Engineer: The target is a JAB domain-containing protein from Gammaproteobacteria.

Target sequence: MSVTDEDILFVGSSVELRVNKQVYECWLEHRQIKRKDTEQFGALIGSRAEGECKIWIDRCTTPKKKDISQRARFVMKDPFHQQAIYKAFEQSNGELGYIGTWHTHPQCVPEPSVIDLNDWAQCTLRNPDRQLVFAIVGNKQINVYININGNLEIARRNIDG

Starting binder: SKEELEKYFKKKAENYKKFLRKYLALAKEIVKARKELGLGPDEYYDYSPEAVEKLKKILDKKEENAAKKAKEILEKKIKNGQILGSGSFFEQTQ

The predicted pose of the binder on its target:
């Protein structure tokens, strides 16, 4: 018998996002703690419940060999990301799919850059059949930007410890 | 039907346009907050008036193309037999 109470909850004003504990731990492990740490990033794979107000992040990808990772910039182009999405979709009989991206910032309390906002707009355009979630992982806070029915909600969570 | 698909595309394009407006609004709120804290642009956070205006121009151009782009992507997925309820593929590079 499995227990599911270990999910990490992010709450916006009208939306609830649950994150698999392994994804949350991956985010914490990849934080840009040292001055020379490069941006970490990946695709988010999950599902949106009926009514699109409940969102599940099941797993994520991480930087791969063909990606470009720099202190303040990244390019996600390794085919592994798309392959992971396709595999999750097939293995789940369509319950899991692409729902957004995550990346890190070296600040304790992160905000999106102008570059991030442009990239999010591009991701949104490429996926007109769904509404996306974008996570920024800072060193002391994780902020999630949730697109819902033409609105943007922001869920902020402090990192304990 | 074809009429139902066109209504679907139109609705998706309107939601996309609203999201672009929310991203620009967020950028303006960040500019305001940084100014109140006395923060200027730096390597990581270039929120100069020029950078924000460039973002606005890019987003306005994407908004103009939203309906056409959404239709093209969805038609490709339908043609390839890839339209499924909750599932989709990430097929683009940044």
């Amino acid at each position: 018998m499995s227990v599911t109470d270990e999910d990490i909850l992010f709450v916006g004003s009208s939306v609830e996002l649950r994150v698999n504990k392994q994804v949350y731990e991956c985010w914490l492990e990849h934080r840009q703690i040292k001055r020379k740490d490069t941006e970490q990033f990946g695709a988010l794979i999950g599902s949106r419940a009926e009514g699109e107000c409940k969102i599940w992040i099941d797993r994520c990808t991480t930087p791969k060999k063909k990606d470009i990772s720099q202190r303040a910039r990244f390019v996600m182009k390794d085919p592994f990301h798309q392959q992971a999405i396709y595999k999750a979709f097939e293995q789940s009989n369509g319950e899991l799919g692409y729902i957004g991206t995550w990346h890190t910032h070296p600040q304790c309390v992160p905000e999106p850059s102008v570059i991030d906002l442009n990239d999010w707009a591009q991701c949104t355009l490429r996926n007109p059949d769904r509404q996306l979630v974008f996570a920024i992982v800072g060193n002391k806070q994780i902020n999630v930007y949730i697109n819902i029915n033409g609105n943007l909600e922001i869920a902020r969570r402090n990192i304990d410890g | 039907s074809k009429e139902e698909l066109e209504k679907y595309f139109k609705k998706k394009a309107e939601n996309y346009k609203k999201f672009l407006r929310k991203y620009l609004a967020l950028a303006k709120e960040i500019v305001k907050a940084r100014k109140e804290l006395g923060l200027g642009p730096d390597e990581y956070y270039d929120y100069s008036p020029e950078a924000v205006e460039k973002l606005k121009k890019i987003l306005d151009k994407k908004e103009e193309n939203a309906a056409k782009k959404a239709k093209e992507i969805l038609e490709k997925k339908i043609k390839n037999g890839q339209i499924l309820g909750s599932g989709s593929f990430f097929e683009q590079t940044q």

Analyst: All structures and outcomes here are computed predictions, plausible but not verified by measurement.

Engineer: Binder Leu20 rests on target Ala121, and binder Ser86 hydrogen-bonds to the backbone of target Gly94. How would L20W+S86E change engagement?

Analyst: It is predicted to weaken engagement greatly, and no reliable bound arrangement emerges. Tryptophan may crowd the first helix's contact, or glutamate may suit the loop poorly; their effects can't be separated.

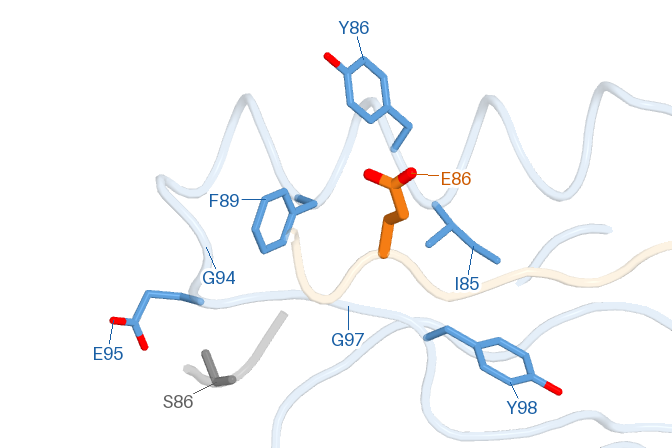
S86E is overlaid on the earlier pose near target Gly94 and Glu95, with the old side chain gray, the new orange and target residues blue. In every panel, a dashed line is a polar contact in that particular model; the text counts only contacts that most of the models share.

Engineer: Binder Ile30 lies against target Glu111 and Pro112, and binder Phe90 against target Met76, Ile85 and Tyr98. Evaluate the effect of I30V+F90M on affinity.

Analyst: Predicted affinity decreases. The valine only grazes target Glu111, while the methionine trades the ring's packing for a backbone hydrogen bond to target Gln82. Lost nonpolar contact at either site could be responsible.

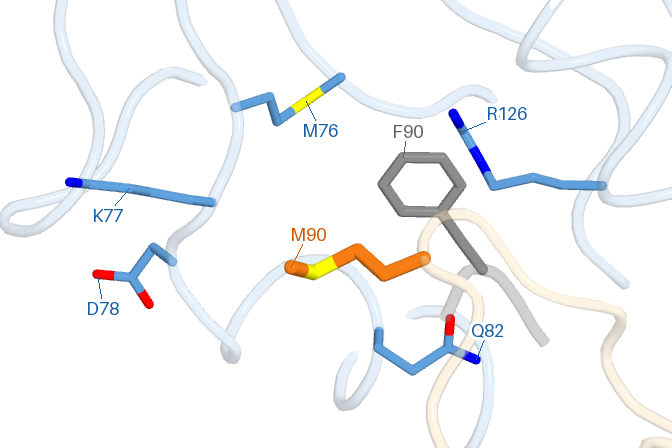
F90M is shown in the new pose with target Met76 and Gln82.

Engineer: Binder Leu26 contacts target Pro112 and Tyr145. How would binding shift with L26F?

Analyst: It is expected to weaken sharply. The binder finds no dependable placement, perhaps because a rigid aromatic ring can't fit where leucine does.

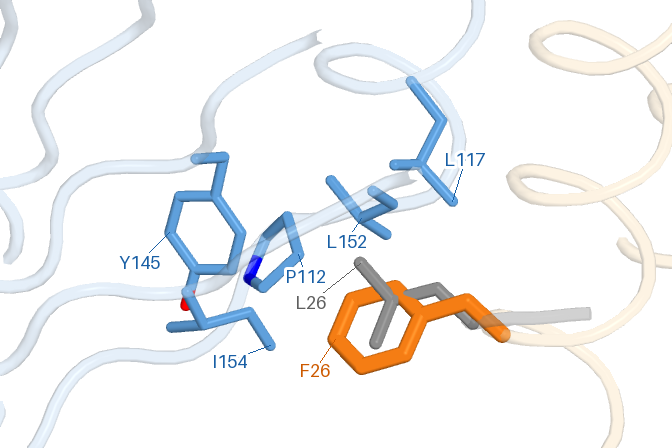
L26F is shown among target Pro112, Tyr145 and Leu152.

Engineer: Binder Lys69 leans on target Leu125, while binder Ser88 skims target residues including Phe89 and Asp129. Would K69R+S88D be a step backward?

Analyst: Yes, modelled binding worsens. The arginine keeps the leucine contact, and the aspartate's backbone hydrogen-bonds to target Asn127. The surrounding loop gains contacts while binder Phe19 and Tyr45 lose some, leaving no clear cause.

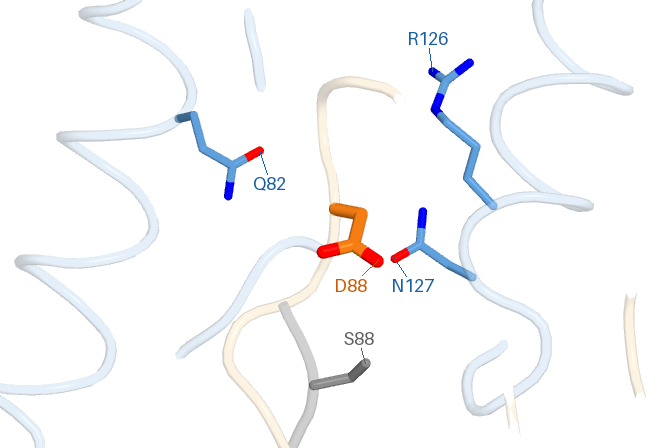
S88D is shown in the new pose beside target Arg126 and Asn127.

Engineer: Ala66, in the binder's second helix, just reaches target Leu125. How would A66V change engagement?

Analyst: Computed engagement is much weaker, so the start remains the best design so far. Valine makes no lasting target contact, the binder shifts, and its Tyr23 loses a hydrogen bond to target Asn147. There may be no room for a branched side chain.

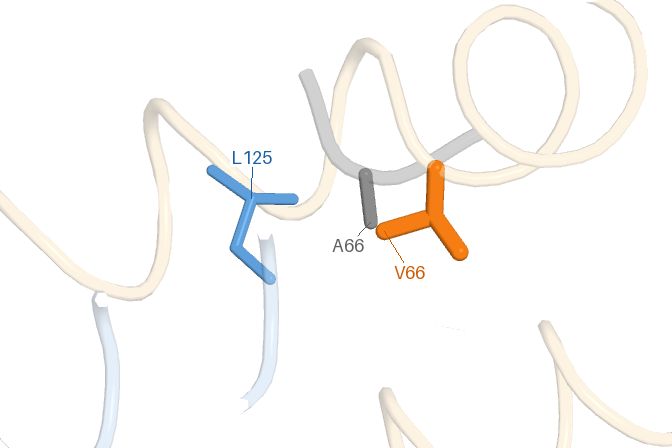
A66V is shown next to target Leu125.

Engineer: Binder Ala33 has no consistent target contact, and the backbone of binder Gly87 hydrogen-bonds to target Arg130. What does A33R+G87N do to affinity?

Analyst: Predicted affinity increases greatly, and both substitutions carry forward. From the first helix, the arginine forms a salt bridge with target Glu111. In the loop, the asparagine meets target Leu96 and hydrogen-bonds to the backbone of target Glu95. Charge pairing and the added amide may both help, but neither is isolated.

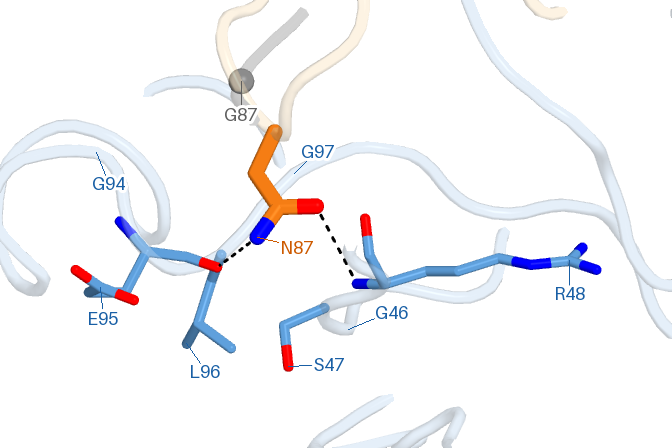
G87N is shown with target Gly94, Glu95 and Leu96.

Engineer: Binder Leu26 and Ile30 share target Pro112, and touch target Tyr145 and Glu111 respectively. How would binding shift with L26T+I30F?

Analyst: It is expected to weaken severely, with no trustworthy pose to inspect. Threonine may be too small and polar for this patch, phenylalanine too bulky, or both.

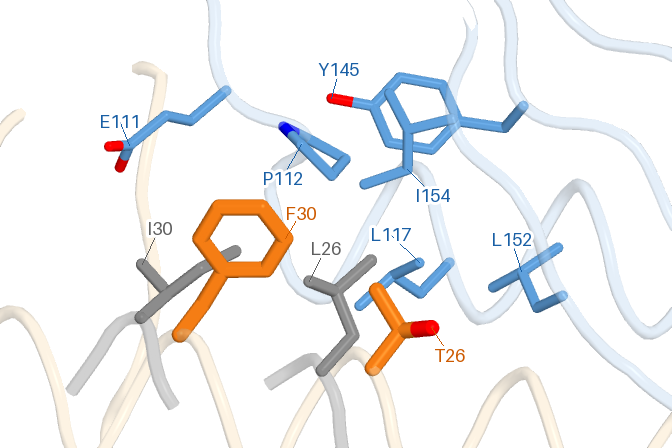
L26T+I30F is shown against target Glu111, Pro112 and Tyr145.

Engineer: Binder Tyr23 sits against target Leu117, Trp120, Ala121 and Leu152, and hydrogen-bonds to target Asn147. Would Y23L be a step backward?

Analyst: No, it is a predicted step forward and joins the best design so far. The leucine keeps only target Ala121, but binder Phe19 gains a backbone hydrogen bond with target Gly150, and binder Leu26 reaches target Leu152. Although some neighboring contacts disappear, the smaller side chain may let the helix settle better.

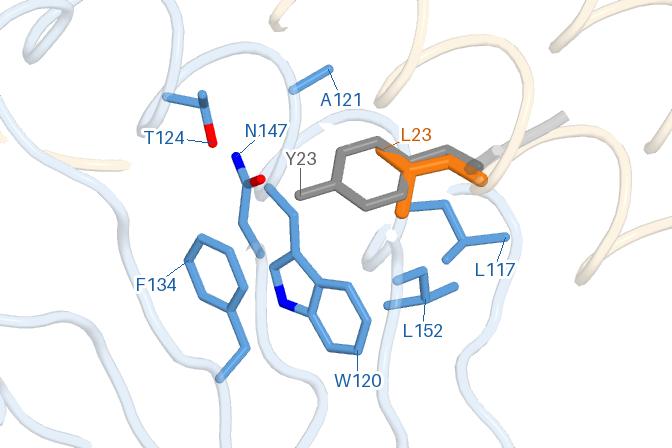
Y23L is shown among target Trp120, Ala121 and Asn147.

Engineer: Binder Lys62, in the second helix, now touches target Ala121. How would K62L change engagement?

Analyst: Modelled engagement is essentially unchanged, so lysine stays. Leucine meets target Gln122 instead, apparently exchanging one modest contact for another.

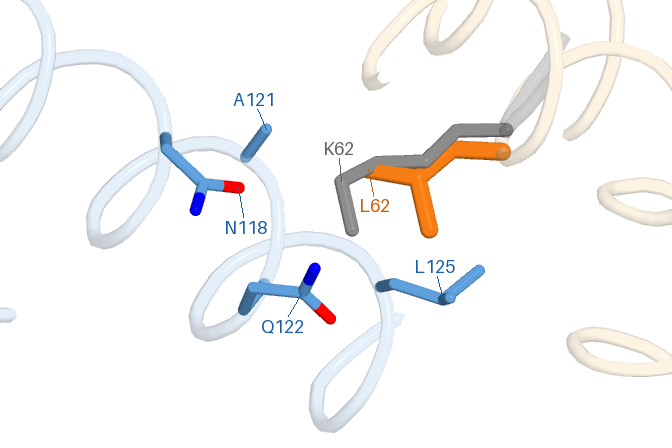
K62L is shown near target Ala121 and Gln122.

Engineer: Binder Lys69 still lies on target Leu125. Evaluate the effect of K69H on affinity.

Analyst: No discernible effect is predicted, and the substitution is dropped. Histidine covers the same leucine, suggesting its ring can stand in for lysine's hydrocarbon stem.

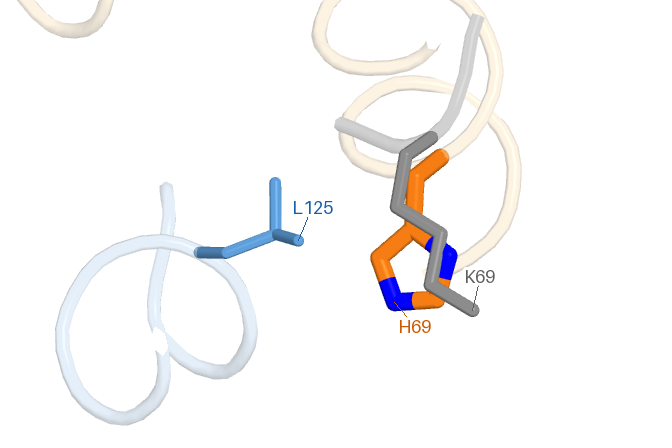
K69H is shown beside target Leu125.

Engineer: Next along that helix, binder Ala70 contacts target Pro128. How would binding shift with A70V?

Analyst: It is expected to strengthen, giving a new best design so far. Valine keeps the proline contact, while binder Ile73 adds target Leu125 and binder Leu84 adds target Asp129. A little more nonpolar surface probably fits the proline ring more snugly.

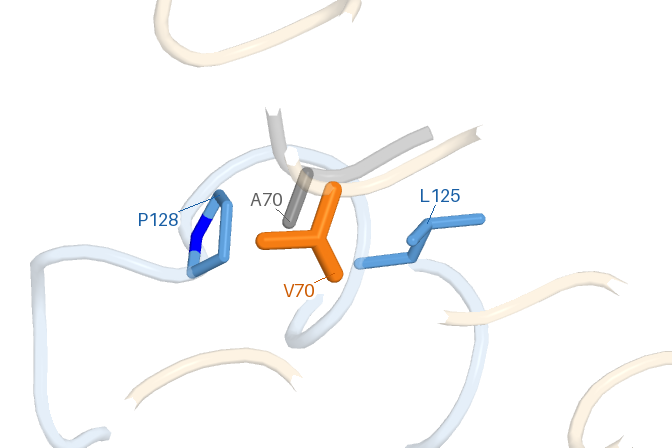
A70V is shown with target Leu125 and Pro128.

Engineer: The binder's loop residue Phe89 packs against target Tyr86 and Phe89, with a backbone hydrogen bond to target Gln82. Would F89Y be a step backward?

Analyst: No, the prediction is more like standing still, and phenylalanine stays. Tyrosine retains only target Tyr86, so the other contacts may contribute little.

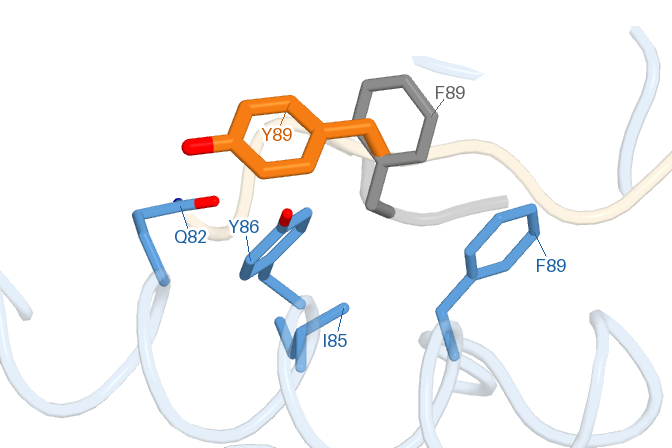
F89Y is shown near target Gln82, Tyr86 and Phe89.

Engineer: Binder Ser88 now brushes target Ile85, Phe89, Gly97 and Tyr98. How would S88D alone change engagement?

Analyst: It leaves computed engagement about the same and isn't kept. Aspartate packs against target Phe89 while binder Phe89 loses that contact, possibly an even trade. Because the binder has changed, this doesn't pin the earlier paired loss on K69R.

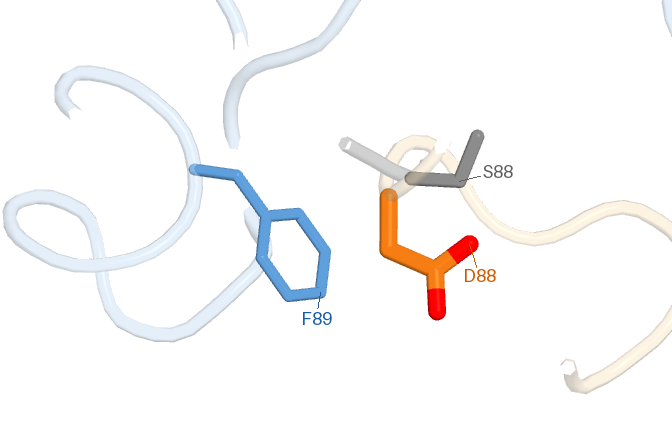
S88D is shown beside target Phe89.

Engineer: Binder Tyr44, in the loop between the helices, rests on target Pro106. What does Y44D do to affinity?

Analyst: Predicted affinity shows no clear change, so tyrosine remains. Aspartate keeps the proline contact and forms salt bridges with target Arg35 and Arg71. The cost of stripping water from those charges may cancel their attraction.

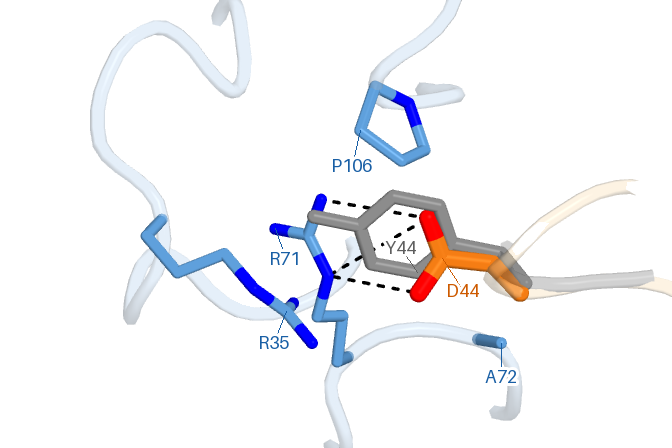
Y44D is shown with target Arg35, Arg71 and Pro106.

Engineer: Binder Phe90 now only grazes target Gln82. How would binding shift with F90K?

Analyst: It isn't expected to shift, and the substitution is left out. Lysine merely skims target Tyr86, so this position probably contributes little in the current pose.

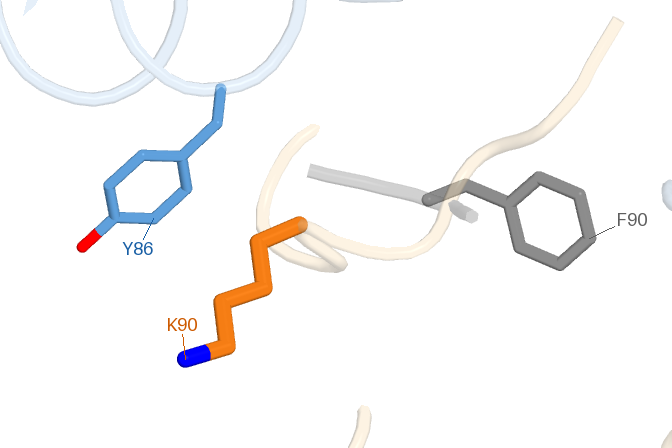
F90K is shown in the new pose near target Tyr86.

Engineer: Binder Gln92 hydrogen-bonds through its backbone to target Gln82. Would Q92F be a step backward?

Analyst: No, modelled binding stays about level, and glutamine is retained. Phenylalanine preserves that bond and nestles against target Ala43, Met76, His81, Ile85 and Tyr98. The contacts don't explain why this brings no gain.

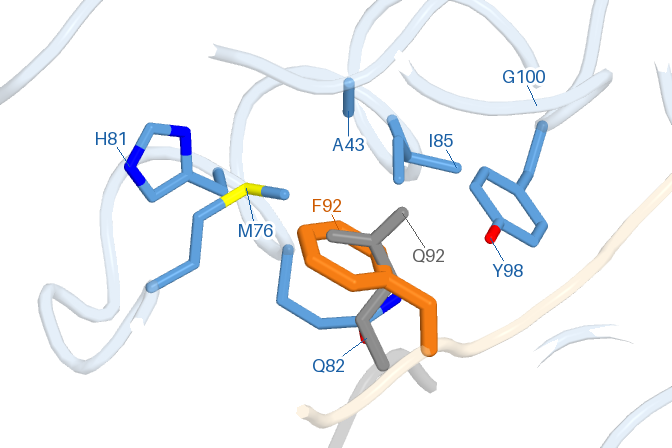
Q92F is shown among target Met76, His81, Ile85 and Tyr98.

Engineer: Which design is best overall?

Analyst: The one carrying A33R+G87N+Y23L+A70V, predicted to bind far better than the start.

Final binder: SKEELEKYFKKKAENYKKFLRKLLALAKEIVKRRKELGLGPDEYYDYSPEAVEKLKKILDKKEENAAKKVKEILEKKIKNGQILGSNSFFEQTQ

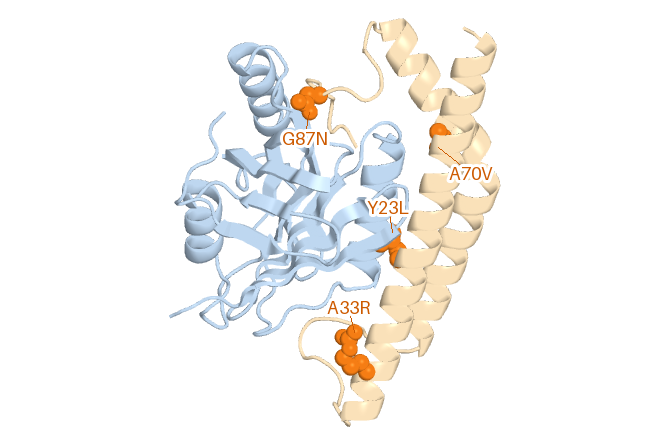
The whole final complex shows the target in pale blue and the binder in pale orange, with the substituted side chains as orange spheres.

Engineer: What does this target want from a binder?

Analyst: The predictions favor a closely fitted nonpolar face on the binder's first helix. Binder Phe19 lies by target Thr124 and Leu152, binder Leu20 and Leu23 on target Ala121, and binder Leu26 and Ile30 around target Pro112. On the binder's second helix, they favor a small Ala66 and the slightly larger Val70, which joins Ile73 and Leu74 over target Pro128.

They also favor polar partners around that face: binder Arg33 for target Glu111, and binder Asn87 for the backbone of target Gly94 and Glu95, though these are supported only as a pair.

They argue against phenylalanine at binder position 26 and valine at 66 and, less certainly because other substitutions accompany them, large rings at 20 and 30. The single substitutions at binder positions 44, 62, 69, 88, 89, 90 and 92 make little predicted difference, even where they add salt bridges or packing. Fit along the helices appears to matter more than simply adding contacts.